Side-chain swaps in a nanobody against a streptococcal LXG domain-containing protein

The target is an LXG domain-containing protein from Streptococcus, possibly a single domain of it: MSDASLRASVQKNEALKSKYQSVQNSIAWNGLSTKRGLASANALVDKCKDYLDKIDGNDGYGYLSNFRDKLSTDYETLKGYRDFVRDSNKAFMAMYEELGNHITALNSAISRDKNAYNKGKKFWERI

Starting nanobody, numbered sequentially along the chain: DVQLQASGGGSVQAGGSLRLSCVASQNLSRNYLMGWYRQVPGSQRERVALILRDNPLYAGSVEGRFTISRDNAKNSIYLQMNNLKPEDSAVYYCRALNEDDYWGQGTQVTVSS

Here is the predicted structure of the unmutated complex.
């Protein structure tokens, strides 16, 4: 490749790396760090499940059927919220990792092209 | 269950330096987002510095003055605070976040004019 082509490749890949790093930083700062832990949501979901199991485990509680049905609906809503937050956090982490892999590949390509460009050059000519 | 122990706070004149330490009671994976938050009485905790997979991030107000680092062998993170200002006075809390969310008890930093 010509010196001009190598310089253009380095500039393009450094710009793309900067963009990926910016998105990766935002995932950590604005995404992951602003999420709350799931301990309270898990405890509430578990408590609702325990009450439903107790009602369903005893035929003598048939008079509670309307309450049981409402609690079951609320349980499914709460569980859906908890699962969404958990799955969202996993997706953010997966995106963070994938961006990291791309940045690693870009660093390798940049290093390779810089080495090719700098071969046989004085230190003041190097990029 | 994980416990975080924060230390290194104290009183210092403006322009001075402090180094905070946070030690986890057990080894935490690289997937934990760890960091430092601070709180002035009557306000919410604010993010100061974060580190994930050895990539540090900073609030704009502390960038260039504070440095977060992580030593996985010692289950620790650190916050080197240089050129301290009175507005940096707060209780500093360390946090370790993955699916679980752990907080330290805090360490007081007081910067006098």
């Amino acid at each position: 490749m010509s010196d001009a082509s190598l310089r253009a490749s380095v500039q393009k890949n450094e710009a793309l790396k900067s963009k990926y790093q910016s998105v990766q930083n935002s995932i950590a700062w604005n995404g992951l760090s602003t999420k709350r832990g799931l301990a309270s949501a898990n405890a509430l979901v578990d408590k609702c499940k325990d009450y439903l199991d107790k009602i369903d485990g005893n035929d003598g509680y048939g008079y509670l059927s309307n309450f049981r049905d409402k609690l079951s609906t609320d349980y499914e809503t709460l569980k859906g919220y908890r699962d969404f937050v958990r799955d969202s956090n996993k997706a953010f982490m997966a995106m963070y990792e994938e961006l990291g892999n791309h940045i690693t590949a870009l660093n390798s390509a940049i290093s390779r092209d810089k080495n090719a460009y700098n071969k046989g050059k004085k230190f003041w000519e190097r990029i | 269950d994980v416990q975080l122990q924060a230390s290194g706070g104290g009183s210092v004149q403006a322009g001075g330096s402090l180094r905070l330490s946070c030690v986890a009671s057990q080894n935490l994976s690289r997937n934990y987002l760890m960091g430092w938050y601070r709180q002035v009485p009557g306000s919410q905790r604010e993010r100061v510095a974060l580190i994930l997979r050895d990539n540090p991030l900073y609030a704009g107000s502390v960038e260039g003055r504070f440095t977060i680092s992580r030593d996985n062998a010692k289950n620790s993170i650190y916050l080197q605070m240089n050129n301290l200002k009175p507005e940096d006075s707060a209780v500093y809390y360390c946090r370790a976040l993955n699916e679980d969310d752990y907080w330290g008890q805090g360490t007081q930093v007081t910067v006098s004019s």

All structures and binding outcomes here are computational predictions, and none comes from an experiment.

Round 1 makes the swap E99→G in the binder's CDR3, where the glutamate only grazes target G37, L38, R86 and K90. Predicted affinity falls relative to the starting design, which remains the baseline. G99 forms a backbone hydrogen bond with target L38, but this may not offset a more flexible loop and the loss of an acid near basic residues.

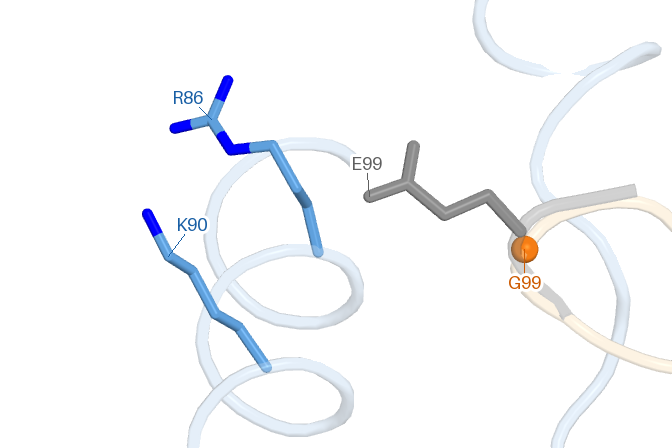
E99→G beside target R86 and K90, with the old side chain gray, the new one orange and target residues blue. In every panel, a dashed line is a polar contact in that particular model; the text follows the consensus of the predictions, so the two can differ.

Round 2 combines L33→A in CDR1 with R53→H in CDR2. The leucine rests against target A28, L32 and S33; the arginine lies on target Y96 and pairs with E97. The variant shows poorer predicted binding and is dropped. A33 hardly reaches target L32, and H53 contacts M93, Y96 and E97 without a salt bridge. Either swap could be responsible.

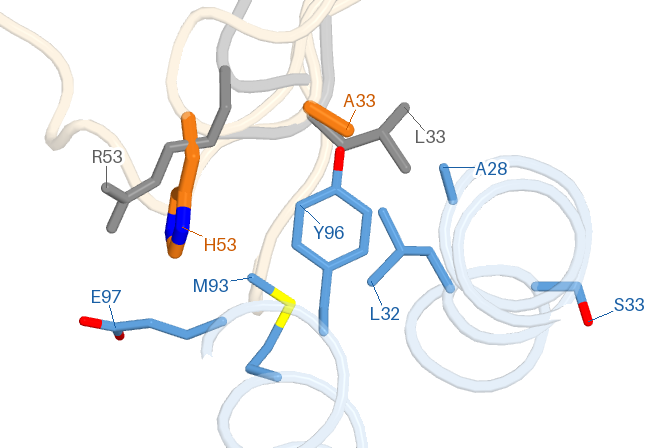
L33→A and R53→H with target A28, L32, S33, M93, Y96 and E97.

Round 3 pairs L57→H in CDR2 with N98→D in CDR3. The leucine touches target N25 and W29, while the asparagine has no stable contact. The variant is predicted to outperform the baseline, and both swaps carry forward. H57 hydrogen-bonds to target N25 and Y96 and lies against A28 and W29, while D98 just brushes K35. A ring with polar nitrogens plausibly suits this mixed aromatic and polar patch, although the swaps' contributions cannot be separated.

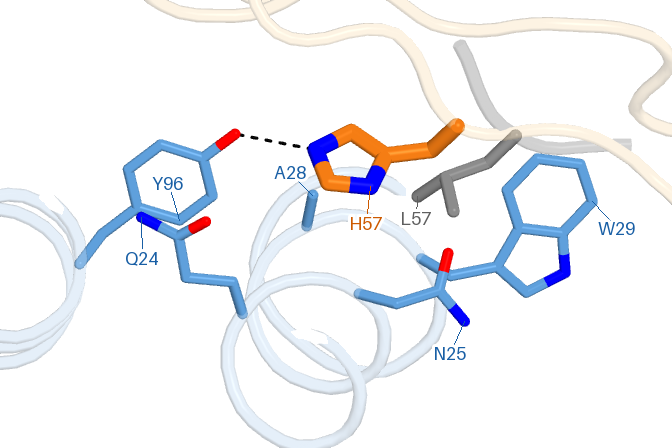
L57→H with target Q24, N25, A28, W29 and Y96.

Round 4 tests Y58→D in CDR2 with E99→N. The tyrosine skims target N25 and W29. E99 now bonds to the backbone of target L38 and A39, hydrogen-bonds to N42 and forms a salt bridge with R86. The computed effect on binding is negative, and the baseline stands. The binder shifts, with N99 and D58 making only faint contact. Loss of the glutamate's polar network is a likely contributor.

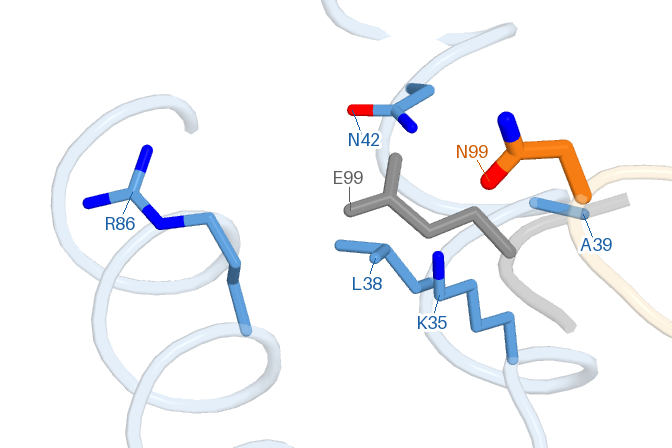
E99→N with target K35, L38, A39, N42 and R86.

Round 5 introduces L33→S and, in CDR2, L52→W. L33 contacts target L32 and S33, while L52 sits against M93 and Y96 and bonds to Y96 through its backbone. Predicted affinity falls, and neither swap is kept. The new serine makes no lasting contact, and W52 reaches target S33, M93 and Y96 but lacks the backbone bond. The binder is displaced, perhaps to accommodate the bulky indole.

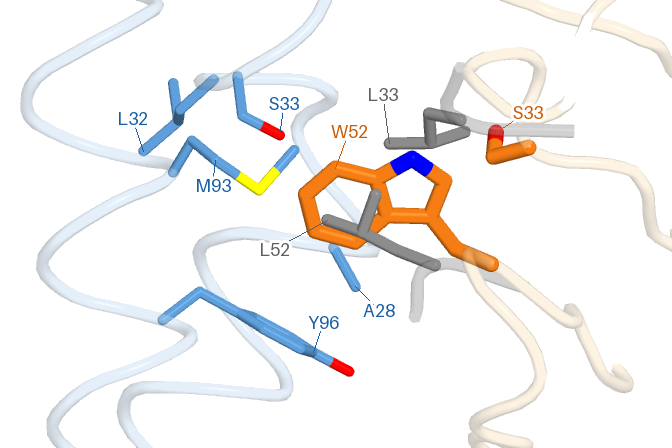
L33→S and L52→W with target A28, L32, S33, M93 and Y96.

Round 6 makes A59→L in CDR2 and L97→I in CDR3. The alanine touches target W29, and the leucine touches target S33 and K35. The variant shows essentially unchanged predicted binding, so the baseline is retained. L59 still meets W29 and I97 still meets K35, suggesting that similar nonpolar contacts are simply exchanged.

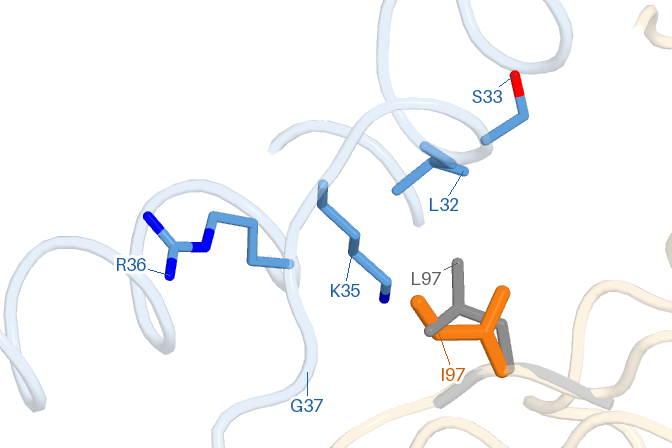
L97→I with target L32, S33, K35, R36 and G37.

Round 7 tests D100→Y in CDR3, where the aspartate only grazes target A39. The variant is expected to outperform the baseline as a binder and replaces it. Y100 lies against target N42 and D46 and hydrogen-bonds to D46. Tyrosine probably helps by reaching further and offering a donor to an acid that aspartate would tend to repel. Elsewhere, binder N31 and L33 engage target K35 as contacts with target S33 are lost.

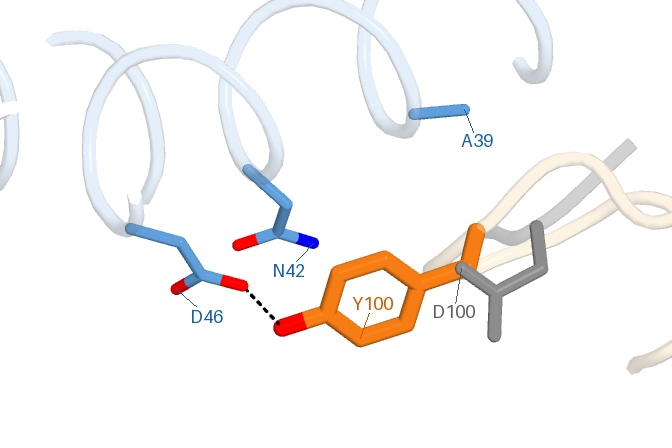
D100→Y with target A39, N42 and D46.

Round 8 combines H57→V with D98→N. H57 spans target Q24, N25, A28, W29 and Y96, and D98 now has a salt bridge to target K35 and a hydrogen bond to N89. The predicted effect on binding is negative, and the pair is discarded. V57 touches only N25 and W29, and N98 merely brushes K35 and L38. Lost polar bonds at either site could explain the decline.

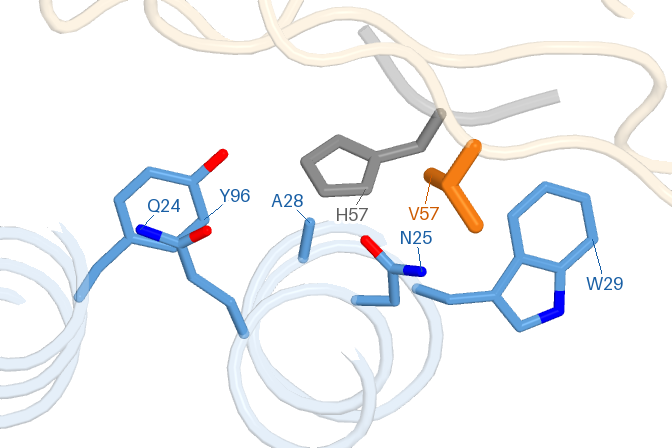
H57→V with target Q24, N25, A28, W29 and Y96.

Round 9 makes D98→M and Y100→L, replacing the partners of target K35 and N89, and of N42 and D46, respectively. Modelled affinity falls, leaving the baseline in place. M98 finds no stable partner, and L100 settles on target A39. These nonpolar side chains seem poorly matched to a surface that offers charges and hydrogen bonds.

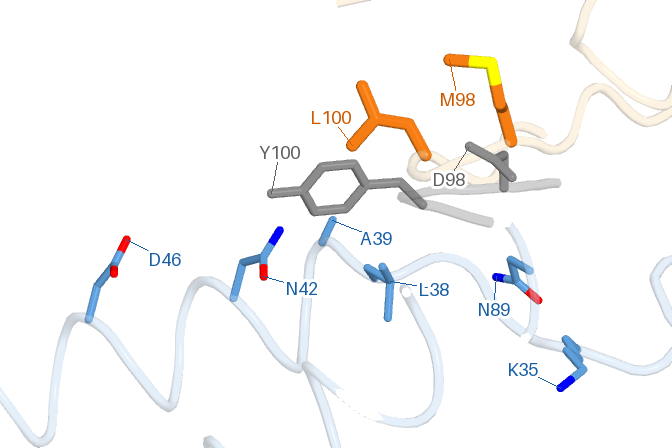
D98→M and Y100→L with target K35, L38, A39, N42, D46 and N89.

Round 10 pairs D98→Y with D101→N, also in CDR3. D98 holds target K35 and N89, whereas D101 scarcely touches A39. The variant shows poorer computed binding and is set aside. Y98 only skims target G37 and L38, and N101 rests on R36. The new contact apparently does not compensate for the missing bonds to K35 and N89.

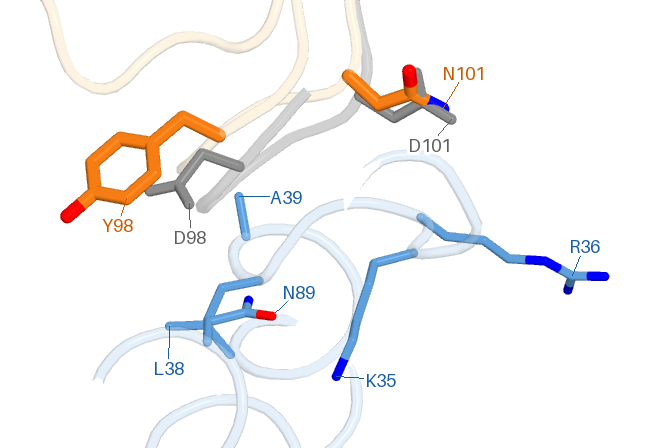
D98→Y and D101→N with target K35, R36, L38, A39 and N89.

Round 11 tests L50→W in CDR2 with D98→E. The leucine lies against target W29, and the aspartate bonds to K35 and N89. The baseline is predicted to remain the better binder by a wide margin. W50 still meets W29, and E98 keeps the N89 bond but touches K35 without a salt bridge. Binder H57 also loses its bond to target N25. Crowding by tryptophan, a misplaced carboxylate or both may be responsible.

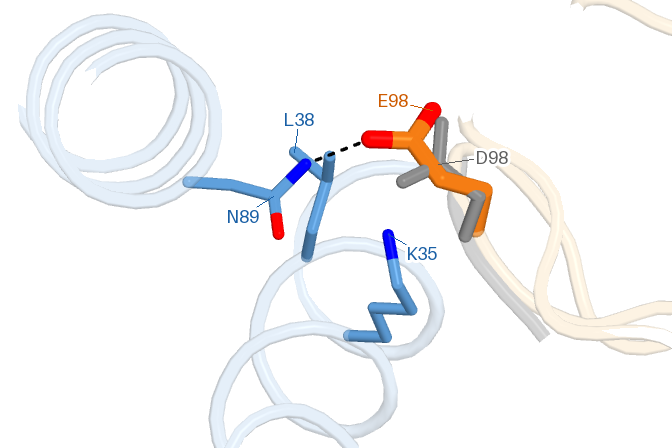
D98→E with target K35, L38 and N89.

Round 12 combines H57→L with D98→S, replacing residues that bond to target N25 and Y96, and to K35 and N89. The predicted effect on binding is strongly negative, and the baseline stands. L57 contacts just N25 and W29, while S98 has no steady partner. As in round 8, removing polar anchors from both loops is the likely cost.

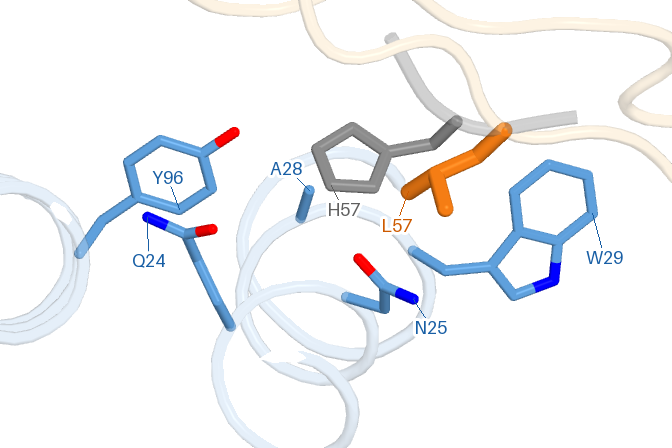
H57→L with target Q24, N25, A28, W29 and Y96.

Round 13 makes L33→D and Y58→F. The leucine sits against target L32 and K35, and the tyrosine grazes W29. Predicted affinity falls, so neither swap is kept. D33 only brushes target A28, G31 and T34, and F58 stays peripheral. Together with the alanine and serine variants, this suggests that binder position 33 needs nonpolar bulk, though each variant carries a second swap.

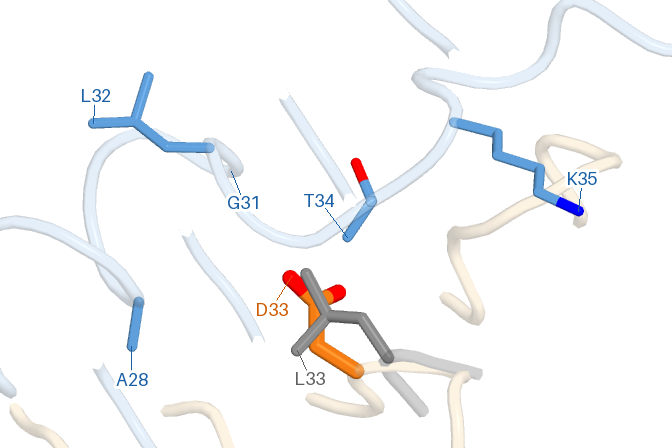
L33→D with target A28, G31, L32, T34 and K35.

Round 14 pairs R30→Y in CDR1 with L50→V. The arginine forms a salt bridge with target E97, and the leucine contacts W29. The variant shows about the same predicted binding, and the baseline is retained. Y30 hardly reaches target M93, and V50 has no persistent contact, so neither original interaction appears essential.

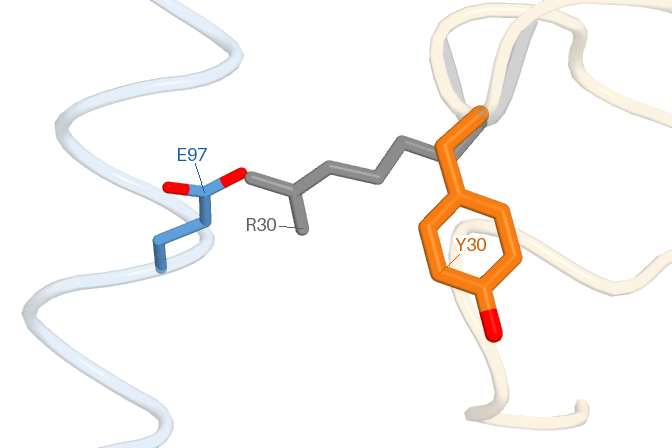
R30→Y with target E97.

Round 15 tests L97→I alone, with the leucine now lying against target K35 and R36. The baseline is predicted to be the better binder and stays. I97 touches the same residues, so its own contacts do not explain the result. Binder N31 and L33 lose hold of target K35, hinting at a change in seating that could matter more now than in round 6.

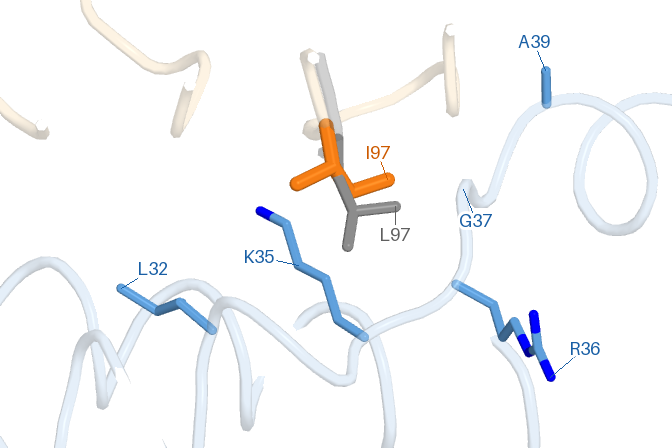
L97→I with target L32, K35, R36, G37 and A39.

Round 16 combines L33→I with R53→F. The leucine contacts target L32 and K35, while the arginine lies along M93, Y96 and E97 and forms a salt bridge with E97. The computed effect on binding is positive, and both swaps enter the baseline. I33 adds target G31 to its contacts, F53 covers the arginine's patch without the charge pair, and binder L50 gains target L32. Closer nonpolar packing is a plausible cause, but neither swap can be credited alone.

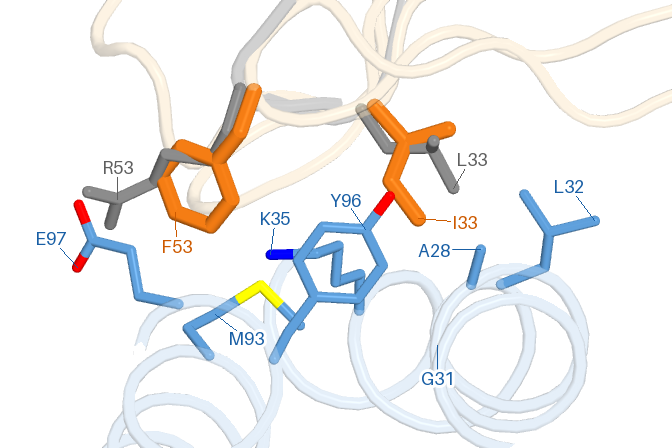
L33→I and R53→F with target G31, L32, K35, M93, Y96 and E97.

Round 17 makes R95→G and Y100→F in CDR3. The arginine sits near the similarly charged target R36, and the tyrosine touches N42 and bonds to D46. Predicted affinity falls sharply, and the pair is discarded. G95 has no stable contact and F100 only grazes N42, while CDR1 loses contacts with target G31, K35 and E97. The missing hydroxyl, a looser loop base or both probably outweigh any relief of charge repulsion.

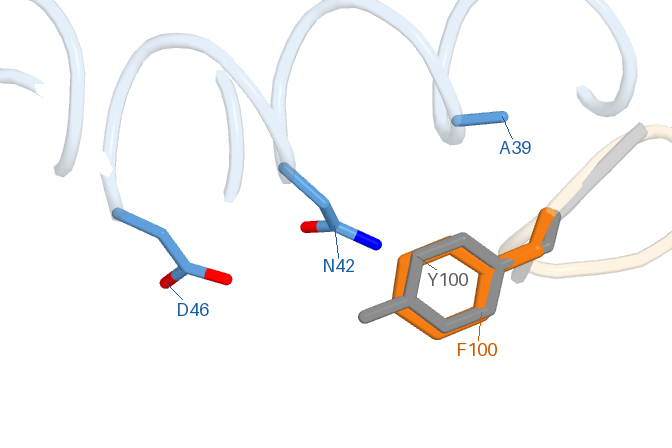
Y100→F with target A39, N42 and D46.

The best design is the round 16 variant, carrying L33→I, R53→F, L57→H, N98→D and D100→Y. It is predicted to bind far better than the starting nanobody, and its interface is modelled with confidence.

Final sequence: DVQLQASGGGSVQAGGSLRLSCVASQNLSRNYIMGWYRQVPGSQRERVALILFDNPHYAGSVEGRFTISRDNAKNSIYLQMNNLKPEDSAVYYCRALDEYDYWGQGTQVTVSS

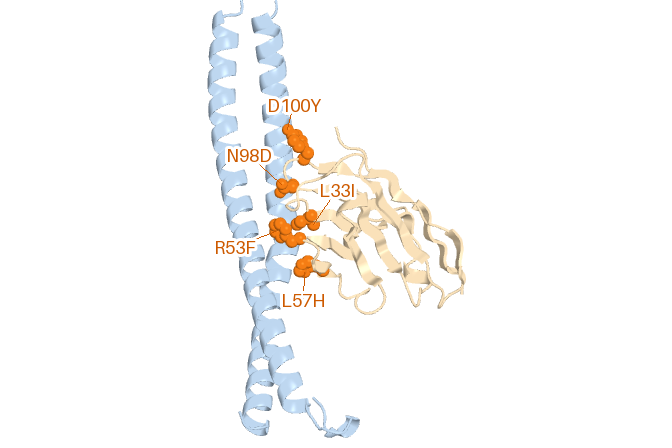
The final complex, with the target pale blue, the binder pale orange and side chains that differ from the start as orange spheres.

The predictions favor a binder that covers the target's helical face around W29, L32, M93 and Y96 with nonpolar side chains: isoleucine or leucine at binder position 33, leucine at 52, and phenylalanine at 53 when paired with I33. Histidine at 57 combines such packing with hydrogen bonds to target N25 and Y96. In CDR3 they favor well-placed polar groups, with D98 for target K35 and N89, E99 for N42 and R86, and Y100 for D46. Only the gain from Y100 is isolated by a single swap.

The predictions argue against small or charged residues at binder position 33, aliphatic residues at 57, and replacement of D98, E99 or Y100, even by close relatives. Isoleucine at 97 is disfavored once Y100 is present. Tryptophan at 50 or 52 and glycine at 95 also appear best avoided, although these warnings, like most of the others, rest on paired swaps. Positions 30 and 59 look more tolerant.